# Designing a nanobody against ModE

The target is the DNA-binding transcriptional regulator ModE from Bacillota.

Target sequence: MDHLRYHLTVRLYRQDKSFGPGPMRLLRGVEEGGSLHQAAEAMGMSYSKAWTLLRKLEKEWGFTLLDRQPGGPKGGGSVLTPEGRDLLERYEAMCAQVEQAAQKAFAQYFQ

Starting nanobody, numbered sequentially along the chain: QVQLVESGGGLVQTGGSLRLSCAASGRTFSKYSMGWFRQAPGKEREFVSSIFYIGGITFYANSVKGRFTISRDNAKNTVYLQMNSLKAEDTAVYYCAAVLGAAFNPYDPDEYQYWGQGTQVTVSS

Predicted starting complex, target first:
């Protein structure tokens, strides 16, 4: 009967490419599994698209988001840089705070 | 890989209560937003409730608000749905779902990456 609902997306821009849900899930996926290829695959995104996305963000933000996995070039895989982890955590904290405000406003005006 | 297994379904009379559990496998369960969906025969799968991976933020379908409570226990890798004041229209297969990070559109089944096999809840009058 009552189907009114909302959804909310936060996107951060320095220039043209947003840091939003896609980059967040890619970075969390790399943190979980150590591989950009696997993180992209889990999202249904091609590896080349994921790579292009993150590289453009790195250029626009002025720091790297991923480094090679510790253990040298032969170790394979990726890890988040300190800068990448900091951006990810701040973005997620912002999203949580904004969602709390949105739930309150939605209840006030549409419930 | 995340595997989800629901339990706690069953037959209950109108006005009764039931608690569903969803056990998750995976070392990063605390980074997953979790949701409950349900599907009655001949109907589309519909959103019931979800909980963000951080901040204690929860969402409820209007039809269950005030009667159902979602909660999580990260130490046990488990999400719960406490269902009180059950009604005949709550009869459905209930599915647990998971997505890494925030579920920005928690109402949409396509938002979620992983699904359980479902548990049947039947509310008799």
């Amino acid at each position: 009967m009552d189907h009114l609902r909302y959804h909310l997306t936060v996107r951060l821009y320095r220039q043209d490419k947003s840091f939003g849900p896609g980059p967040m899930r890619l970075l969390r996926g790399v943190e979980e599994g150590g591989s950009l290829h696997q993180a992209a695959e889990a999202m249904g995104m091609s590896y080349s698209k994921a790579w292009t996305l993150l590289r453009k963000l790195e250029k626009e933000w002025g720091f790297t988001l991923l480094d090679r996995q510790p253990g040298g070039p032969k170790g394979g895989g990726s890890v988040l840089t300190p800068e990448g982890r900091d951006l990810l955590e701040r973005y997620e904290a912002m999203c949580a705070q904004v969602e709390q405000a949105a739930q309150k406003a939605f209840a006030q005006y549409f419930q | 890989q995340v595997q989800l297994v629901e339990s706690g379904g069953g037959l209950v009379q109108t006005g009764g209560s039931l608690r569903l559990s969803c056990a998750a496998s995976g070392r990063t369960f605390s980074k997953y937003s979790m949701g409950w969906f349900r599907q009655a025969p001949g109907k589309e799968r519909e959103f019931v409730s979800s909980i963000f991976y951080i901040g204690g933020i929860t969402f409820y379908a209007n039809s269950v608000k005030g009667r159902f409570t979602i909660s999580r226990d990260n130490a046990k890798n488990t999400v719960y749905l406490q269902m009180n004041s059950l009604k005949a229209e709550d009869t459905a297969v209930y599915y647990c779902a998971a997505v890494l990070g925030a579920a920005f559109n928690p109402y949409d089944p396509d938002e979620y990456q992983y699904w359980g096999q479902g548990t049947q809840v039947t509310v008799s009058s």

Nothing here is measured in the laboratory: all structures and effects on binding are computed predictions.

## CDR2 and CDR3 along the target's helices

Q: Step 1 adds a hydroxyl to a ring in the nanobody's CDR2. What does F59Y do?

A: The modelled interface is essentially unchanged. Both rings rest against the target's E99, and tyrosine also hydrogen-bonds to it, while the backbone of binder F104 gains a bond to target H7. The hydroxyl may simply trade bonds with water for a bond with the target. The starting design remains the parent, the best design so far, on which the next mutation is made.

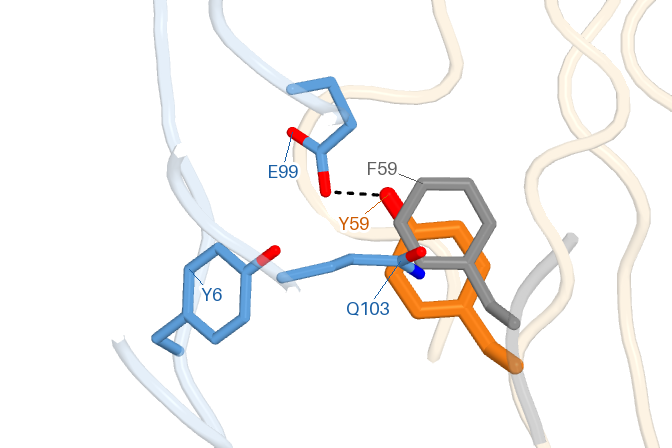
F59Y near target E99 and Q103, with the old side chain in gray, the new one in orange and target residues in blue. Throughout, dashed lines are the polar contacts of just the one model drawn; a bond that most other predictions lack is treated as absent in the text.

Q: Step 2 enlarges a small CDR3 side chain. How does A102V fare?

A: The modelled interface improves greatly. Alanine offers only a backbone hydrogen bond to target R25. Valine keeps that bond and also nestles against the target's M24, E92 and C95. Its extra methyl groups probably fill a partly nonpolar space that alanine leaves empty. This design becomes the parent.

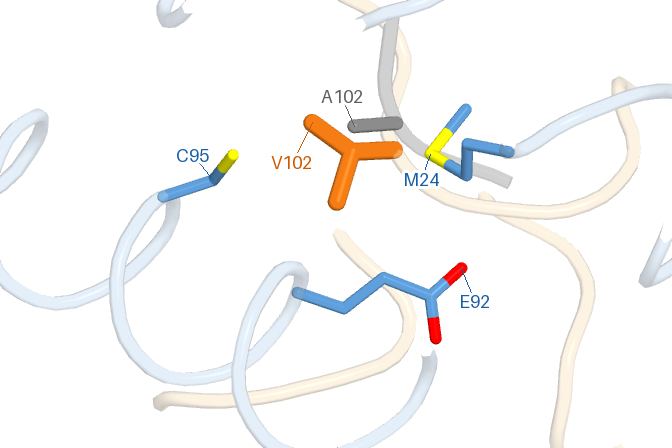
A102V with target M24, E92 and C95.

Q: What happens in step 3, when L100Y puts a ring into CDR3?

A: The modelled interface holds about level. Leucine lies against target R28 and E32, and its backbone bonds to R25. Tyrosine gives up that bond but reaches target E31 and hydrogen-bonds there. Elsewhere, binder K31 gains a salt bridge to E31, while binder V102 loses touch with target M24. Gains and losses appear to cancel, and the parent keeps L100.

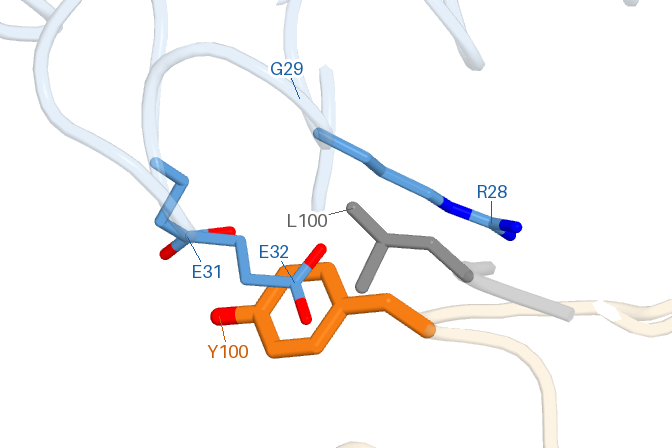
L100Y beside target R28, E31 and E32.

## CDR1 and its neighbouring loops

Q: Step 4 combines K31R in CDR1 with Y53N in CDR2. What is their joint effect?

A: Together they improve the modelled interface. Arginine, like lysine, sits against the target's similarly charged R28, but it adds a salt bridge to target E31. Asparagine keeps a hydrogen bond to target E92, giving up tyrosine's packing there and its bond to R28, and binder I54 settles against E92. The salt bridge may help, but neither mutation is tested alone. Both are carried forward.

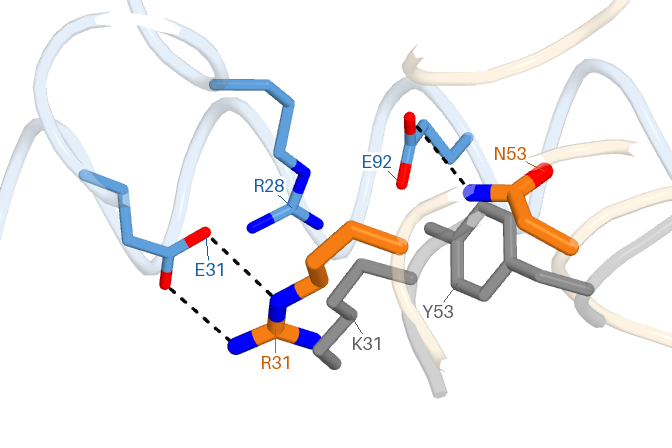
K31R and Y53N with target R28, E31 and E92.

Q: Step 5 returns to CDR3 with L100F. How does phenylalanine compare with leucine?

A: The modelled interface deteriorates sharply. The ring spreads across target R28, E31 and E32, and the backbone bond to R25 disappears. Binder V99 also leaves R25, and binder T28 loses its bond to E32. Tyrosine in step 3 may offset similar losses by bonding to E31, which phenylalanine cannot do, although the parents differ too. L100 stays.

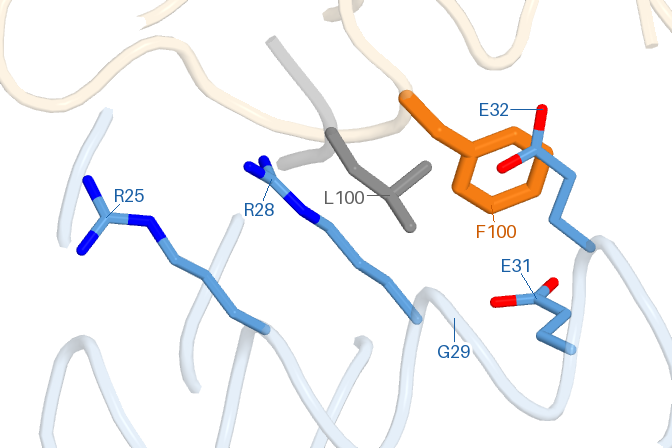
L100F among target R25, R28, E31 and E32.

Q: In step 6, I54N makes a CDR2 side chain polar. What follows?

A: A large deterioration of the modelled interface follows. Isoleucine fits against target E92 and A93, whereas asparagine only grazes them and A96. Its binder neighbours suffer as well: N53 loses its bond to E92, and I57 its contact with A96. A nonpolar side chain here probably helps seat the loop on the helix. The mutation is dropped.

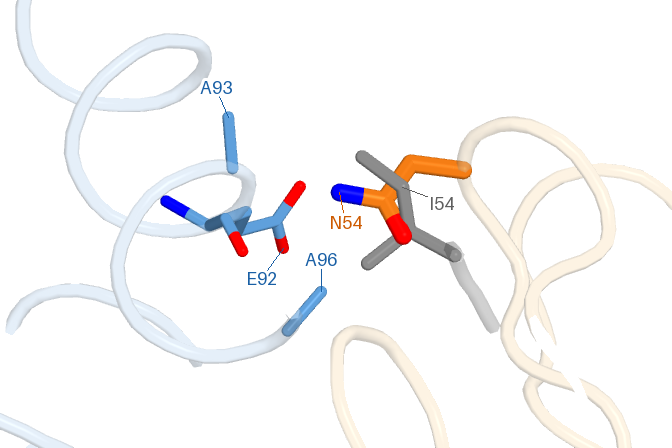
I54N next to target E92, A93 and A96.

## Around the target's N-terminal stretch and C-terminal helix

Q: Step 7 exchanges one CDR3 ring for another. What comes of Y107H?

A: The modelled interface deteriorates. Tyrosine leans on target R5, while histidine turns to target Y6 and bonds to its backbone. CDR2 contacts also rearrange: binder I57 leaves target A96 and E99, and binder T58 loses its backbone bond to Q103. Tyrosine's broad face against arginine may help set the angle of the whole nanobody. Y107 is retained.

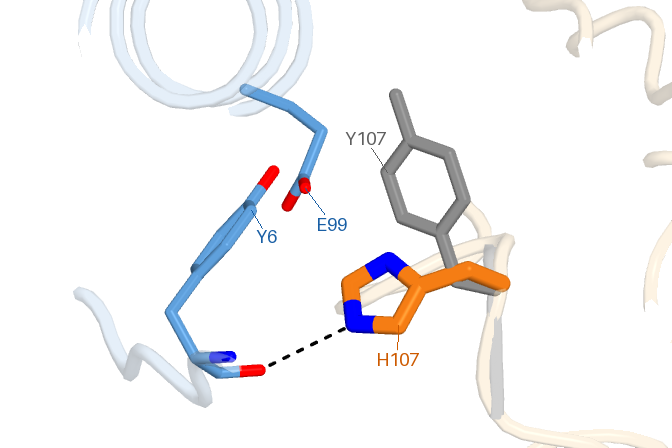
Y107H with target Y6 and E99, the old binder superimposed on the new pose.

Q: How does the design respond in step 8 to I57F, a larger side chain in CDR2?

A: Its modelled interface gets worse. Isoleucine touches target A96, E99 and Q100, and phenylalanine exchanges E99 for Q97. Next door, binder T58 loses its backbone bond to target Q103. The ring seems to sit differently on the helix, at some cost to the adjoining backbone. The parent keeps I57.

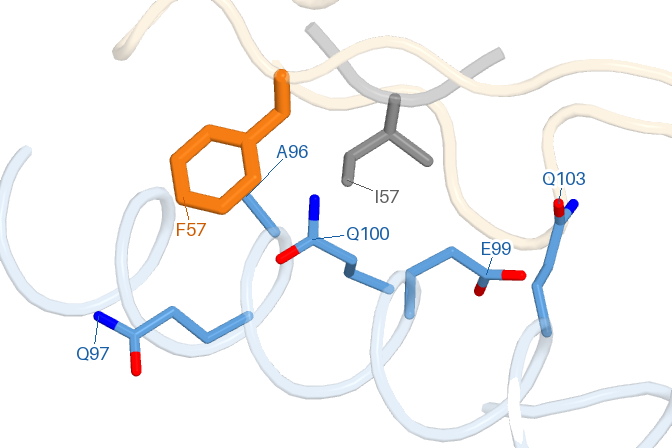
I57F alongside target A96, Q97, E99 and Q100.

Q: Step 9 lengthens an acidic CDR3 side chain by one carbon. What does D108E bring?

A: It brings an improvement in the modelled interface. Aspartate has no lasting contact with the target, while glutamate just brushes target R5, and binder N105 gains a hydrogen bond to target H7. The longer reach may bring opposite charges closer, though so faint a contact does not fully explain the result. E108 joins the parent.

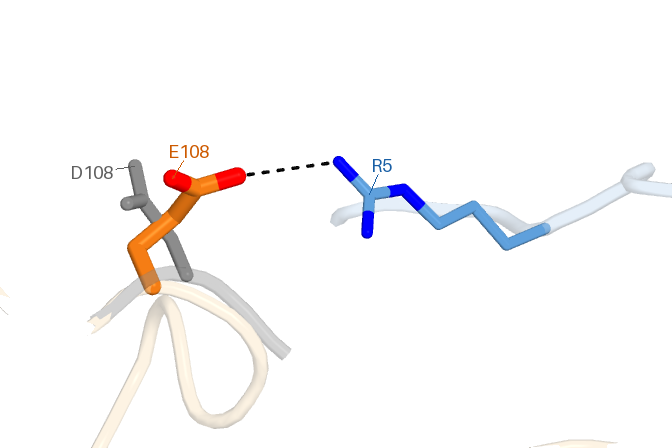
D108E near target R5.

## CDR3 side chains

Q: Step 10 gives a CDR3 glycine a side chain. Where does G101V lead?

A: The modelled interface deteriorates badly. Glycine only skims target M24 and E92, while valine presses against M24, R25 and R28. Meanwhile binder F52 loses target A96, N53 its bond to E92, and R31 its packing with R28. Valine may wedge the neighbouring loops away, or disfavor a backbone shape that glycine allows. G101 is kept.

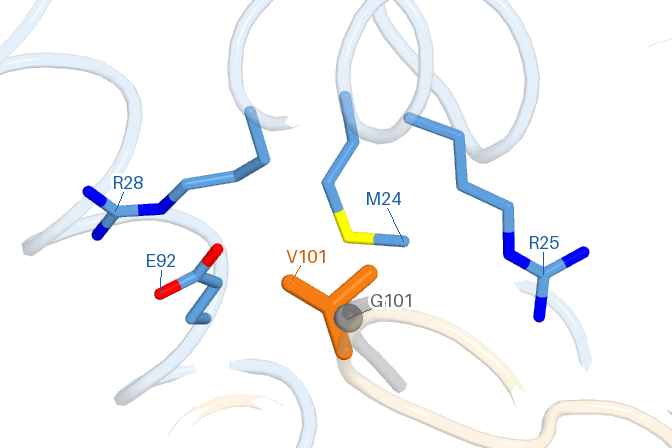
G101V with target M24, R25, R28 and E92.

Q: What if step 11 replaces a CDR3 ring with an acid, as Y107E?

A: The modelled interface becomes much worse. Glutamate might be expected to pair with target R5, tyrosine's partner, but it bonds to target Q103 instead. Binder T58 loses its own bond to Q103, and framework residue N62 loses its bond to the backbone of target D2. As with histidine, leaving R5 comes with distant rearrangements, suggesting that tyrosine positions the binder. The parent is unchanged.

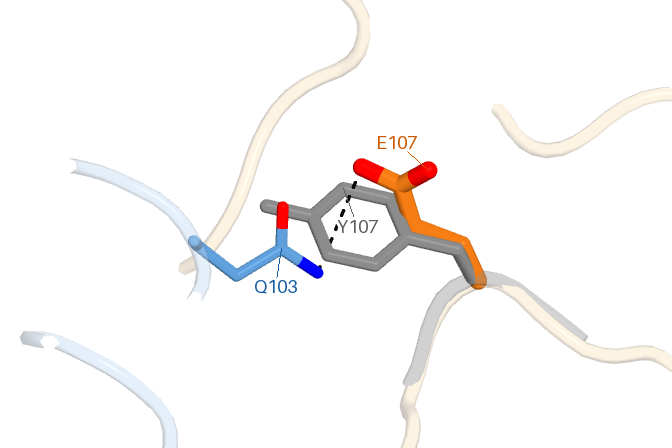
Y107E with target Q103, the old binder overlaid on the new pose.

Q: Step 12 makes L100F on the parent that now carries E108. How does it fare here?

A: Again the modelled interface deteriorates steeply. The ring covers target R28, E31 and E32 without leucine's backbone bond to R25. Binder T28 also loses its packing with E32, and binder N105 with target H7. Wider contact seems a poor trade for these interactions in either parent, so L100 remains.

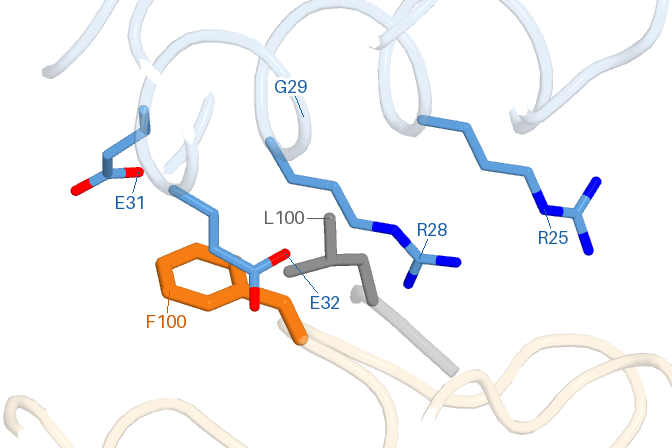
L100F in the E108 parent, with target R25, R28, E31 and E32.

Q: Step 13 adds a hydroxyl in CDR3. What is the effect of F104Y?

A: The modelled interface deteriorates greatly. Phenylalanine sits among target T9, P21, M24, Y91 and C95, with its backbone bonded to H7. Tyrosine keeps most of this and bonds to Y91, but loses T9. Binder F52 also parts from target A96, and N105 loses its bond to H7. This largely nonpolar pocket probably has little room for a hydroxyl, even one that finds a partner. F104 stays.

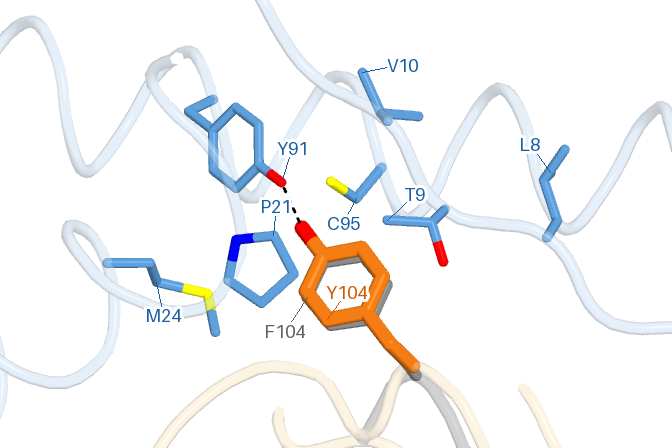
F104Y amid target T9, P21, M24, Y91 and C95.

## CDR2 and binder position 100

Q: Step 14 swaps a CDR2 ring for a branched chain. How does F52I turn out?

A: The result is a far poorer modelled interface. Phenylalanine lies across target A96 and E99, whereas isoleucine makes no stable contact, and binder V102 loses target M24. Being hydrophobic is apparently insufficient without the ring's reach. The parent keeps F52.

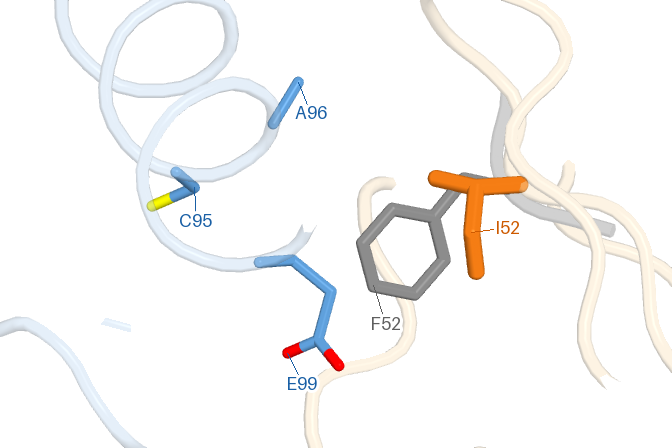
F52I facing target C95, A96 and E99.

Q: Step 15 pairs F52M in CDR2 with L100K in CDR3. What do these flexible side chains do?

A: The modelled interface deteriorates severely. In the parent, F52 meets target A96 and E99, and L100 meets target R25 and R28. The variant cannot be placed reliably on the target, so its contacts are unknown. Losing the ring or putting a positive charge near arginines could each be costly, but their effects cannot be separated. Neither mutation is kept.

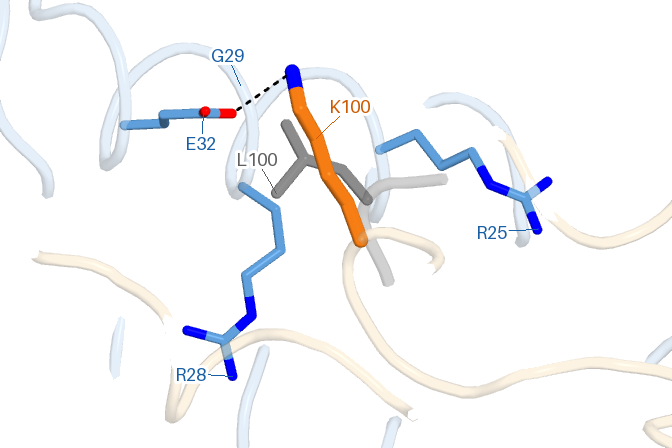
L100K, one of the paired mutations, with target R25, R28 and E32.

Q: Step 16 places tyrosines in CDR2 and CDR3. What results from N53Y with L100Y?

A: A large deterioration in the modelled interface results. Binder Y53 keeps the bond to target E92 and adds packing, while Y100 trades the backbone bond to target R25 for a bond to E31. In CDR1, T28 loses its hold on target E32, and R31 its packing with target R28. The same tyrosines are tolerated in step 3, before K31R and D108E, so context seems to matter, perhaps through crowding around binder R31. The parent stands.

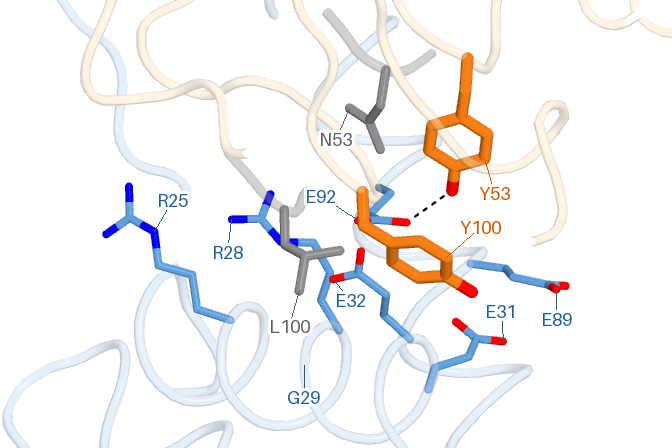
N53Y and L100Y with target R25, R28, E31, E32 and E92.

Q: Step 17 moves a side chain's branch point in CDR2. What does I57L change?

A: The modelled interface deteriorates. Leucine touches target A96, E99 and Q100 just as isoleucine does, so its own contacts do not explain the result. Binder F52 does lose A96, hinting that isoleucine's shape better accommodates its neighbours. I57 is retained.

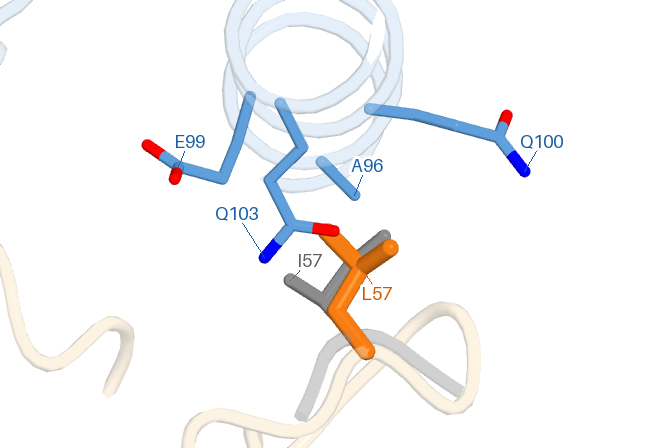
I57L beside target A96, E99 and Q100.

Q: In step 18, F52V puts a smaller side chain into CDR2. How does it compare with the parent?

A: The modelled interface is much worse. Valine reaches target A96 but not E99. Binder I57 also loses E99, and T28 leaves target E32, although binder F59 picks up target Q100 and Q103. As with isoleucine, a short branched chain seems unable to span the surface that the ring covers. The mutation is set aside.

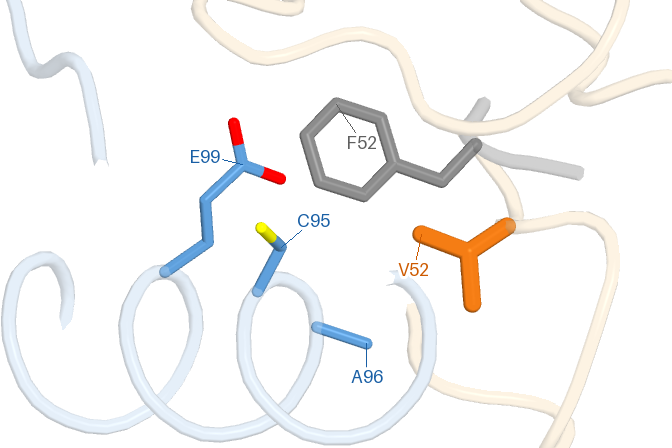
F52V opposite target C95, A96 and E99.

## The whole interface

The best design is the parent from step 9, carrying K31R, Y53N, A102V and D108E. Its modelled interface is greatly improved over the start and is predicted with confidence.

Final sequence: QVQLVESGGGLVQTGGSLRLSCAASGRTFSRYSMGWFRQAPGKEREFVSSIFNIGGITFYANSVKGRFTISRDNAKNTVYLQMNSLKAEDTAVYYCAAVLGVAFNPYEPDEYQYWGQGTQVTVSS

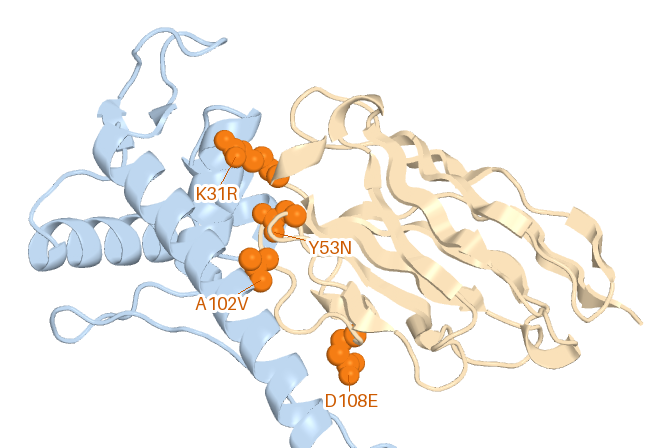
The final complex, with the target in pale blue, the binder in pale orange and the side chains that differ from the start as orange spheres.

The predictions favor a binder whose CDR3 fits nonpolar side chains against the target's M24 and C95: valine at 102, the clearest single gain, and phenylalanine without a hydroxyl at 104. They favor glycine at 101 and leucine at 100, whose backbone bonds to target R25. Near target R5, they prefer tyrosine at binder position 107 and glutamate at 108.

Along the target helix from E92 to Q103, the preferred CDR2 has a ring at 52 and isoleucines at 54 and 57, while position 59 accepts phenylalanine or tyrosine. Binder R31 and N53 are favored as a pair, meeting target E31 and E92. Other polar links run from binder T28 and Y32 to target E32, and from binder E111 to target R25, though no step mutates these residues.

The predictions disfavor bulk at binder position 101, phenylalanine at 100, phenylalanine or leucine at 57, added polarity at 54 or 104, shorter branched chains at 52, and histidine or glutamate at 107. Above all, they favor added contact that leaves the neighbouring loops seated, since a new hydrogen bond or a larger ring seldom makes up for the interactions it displaces.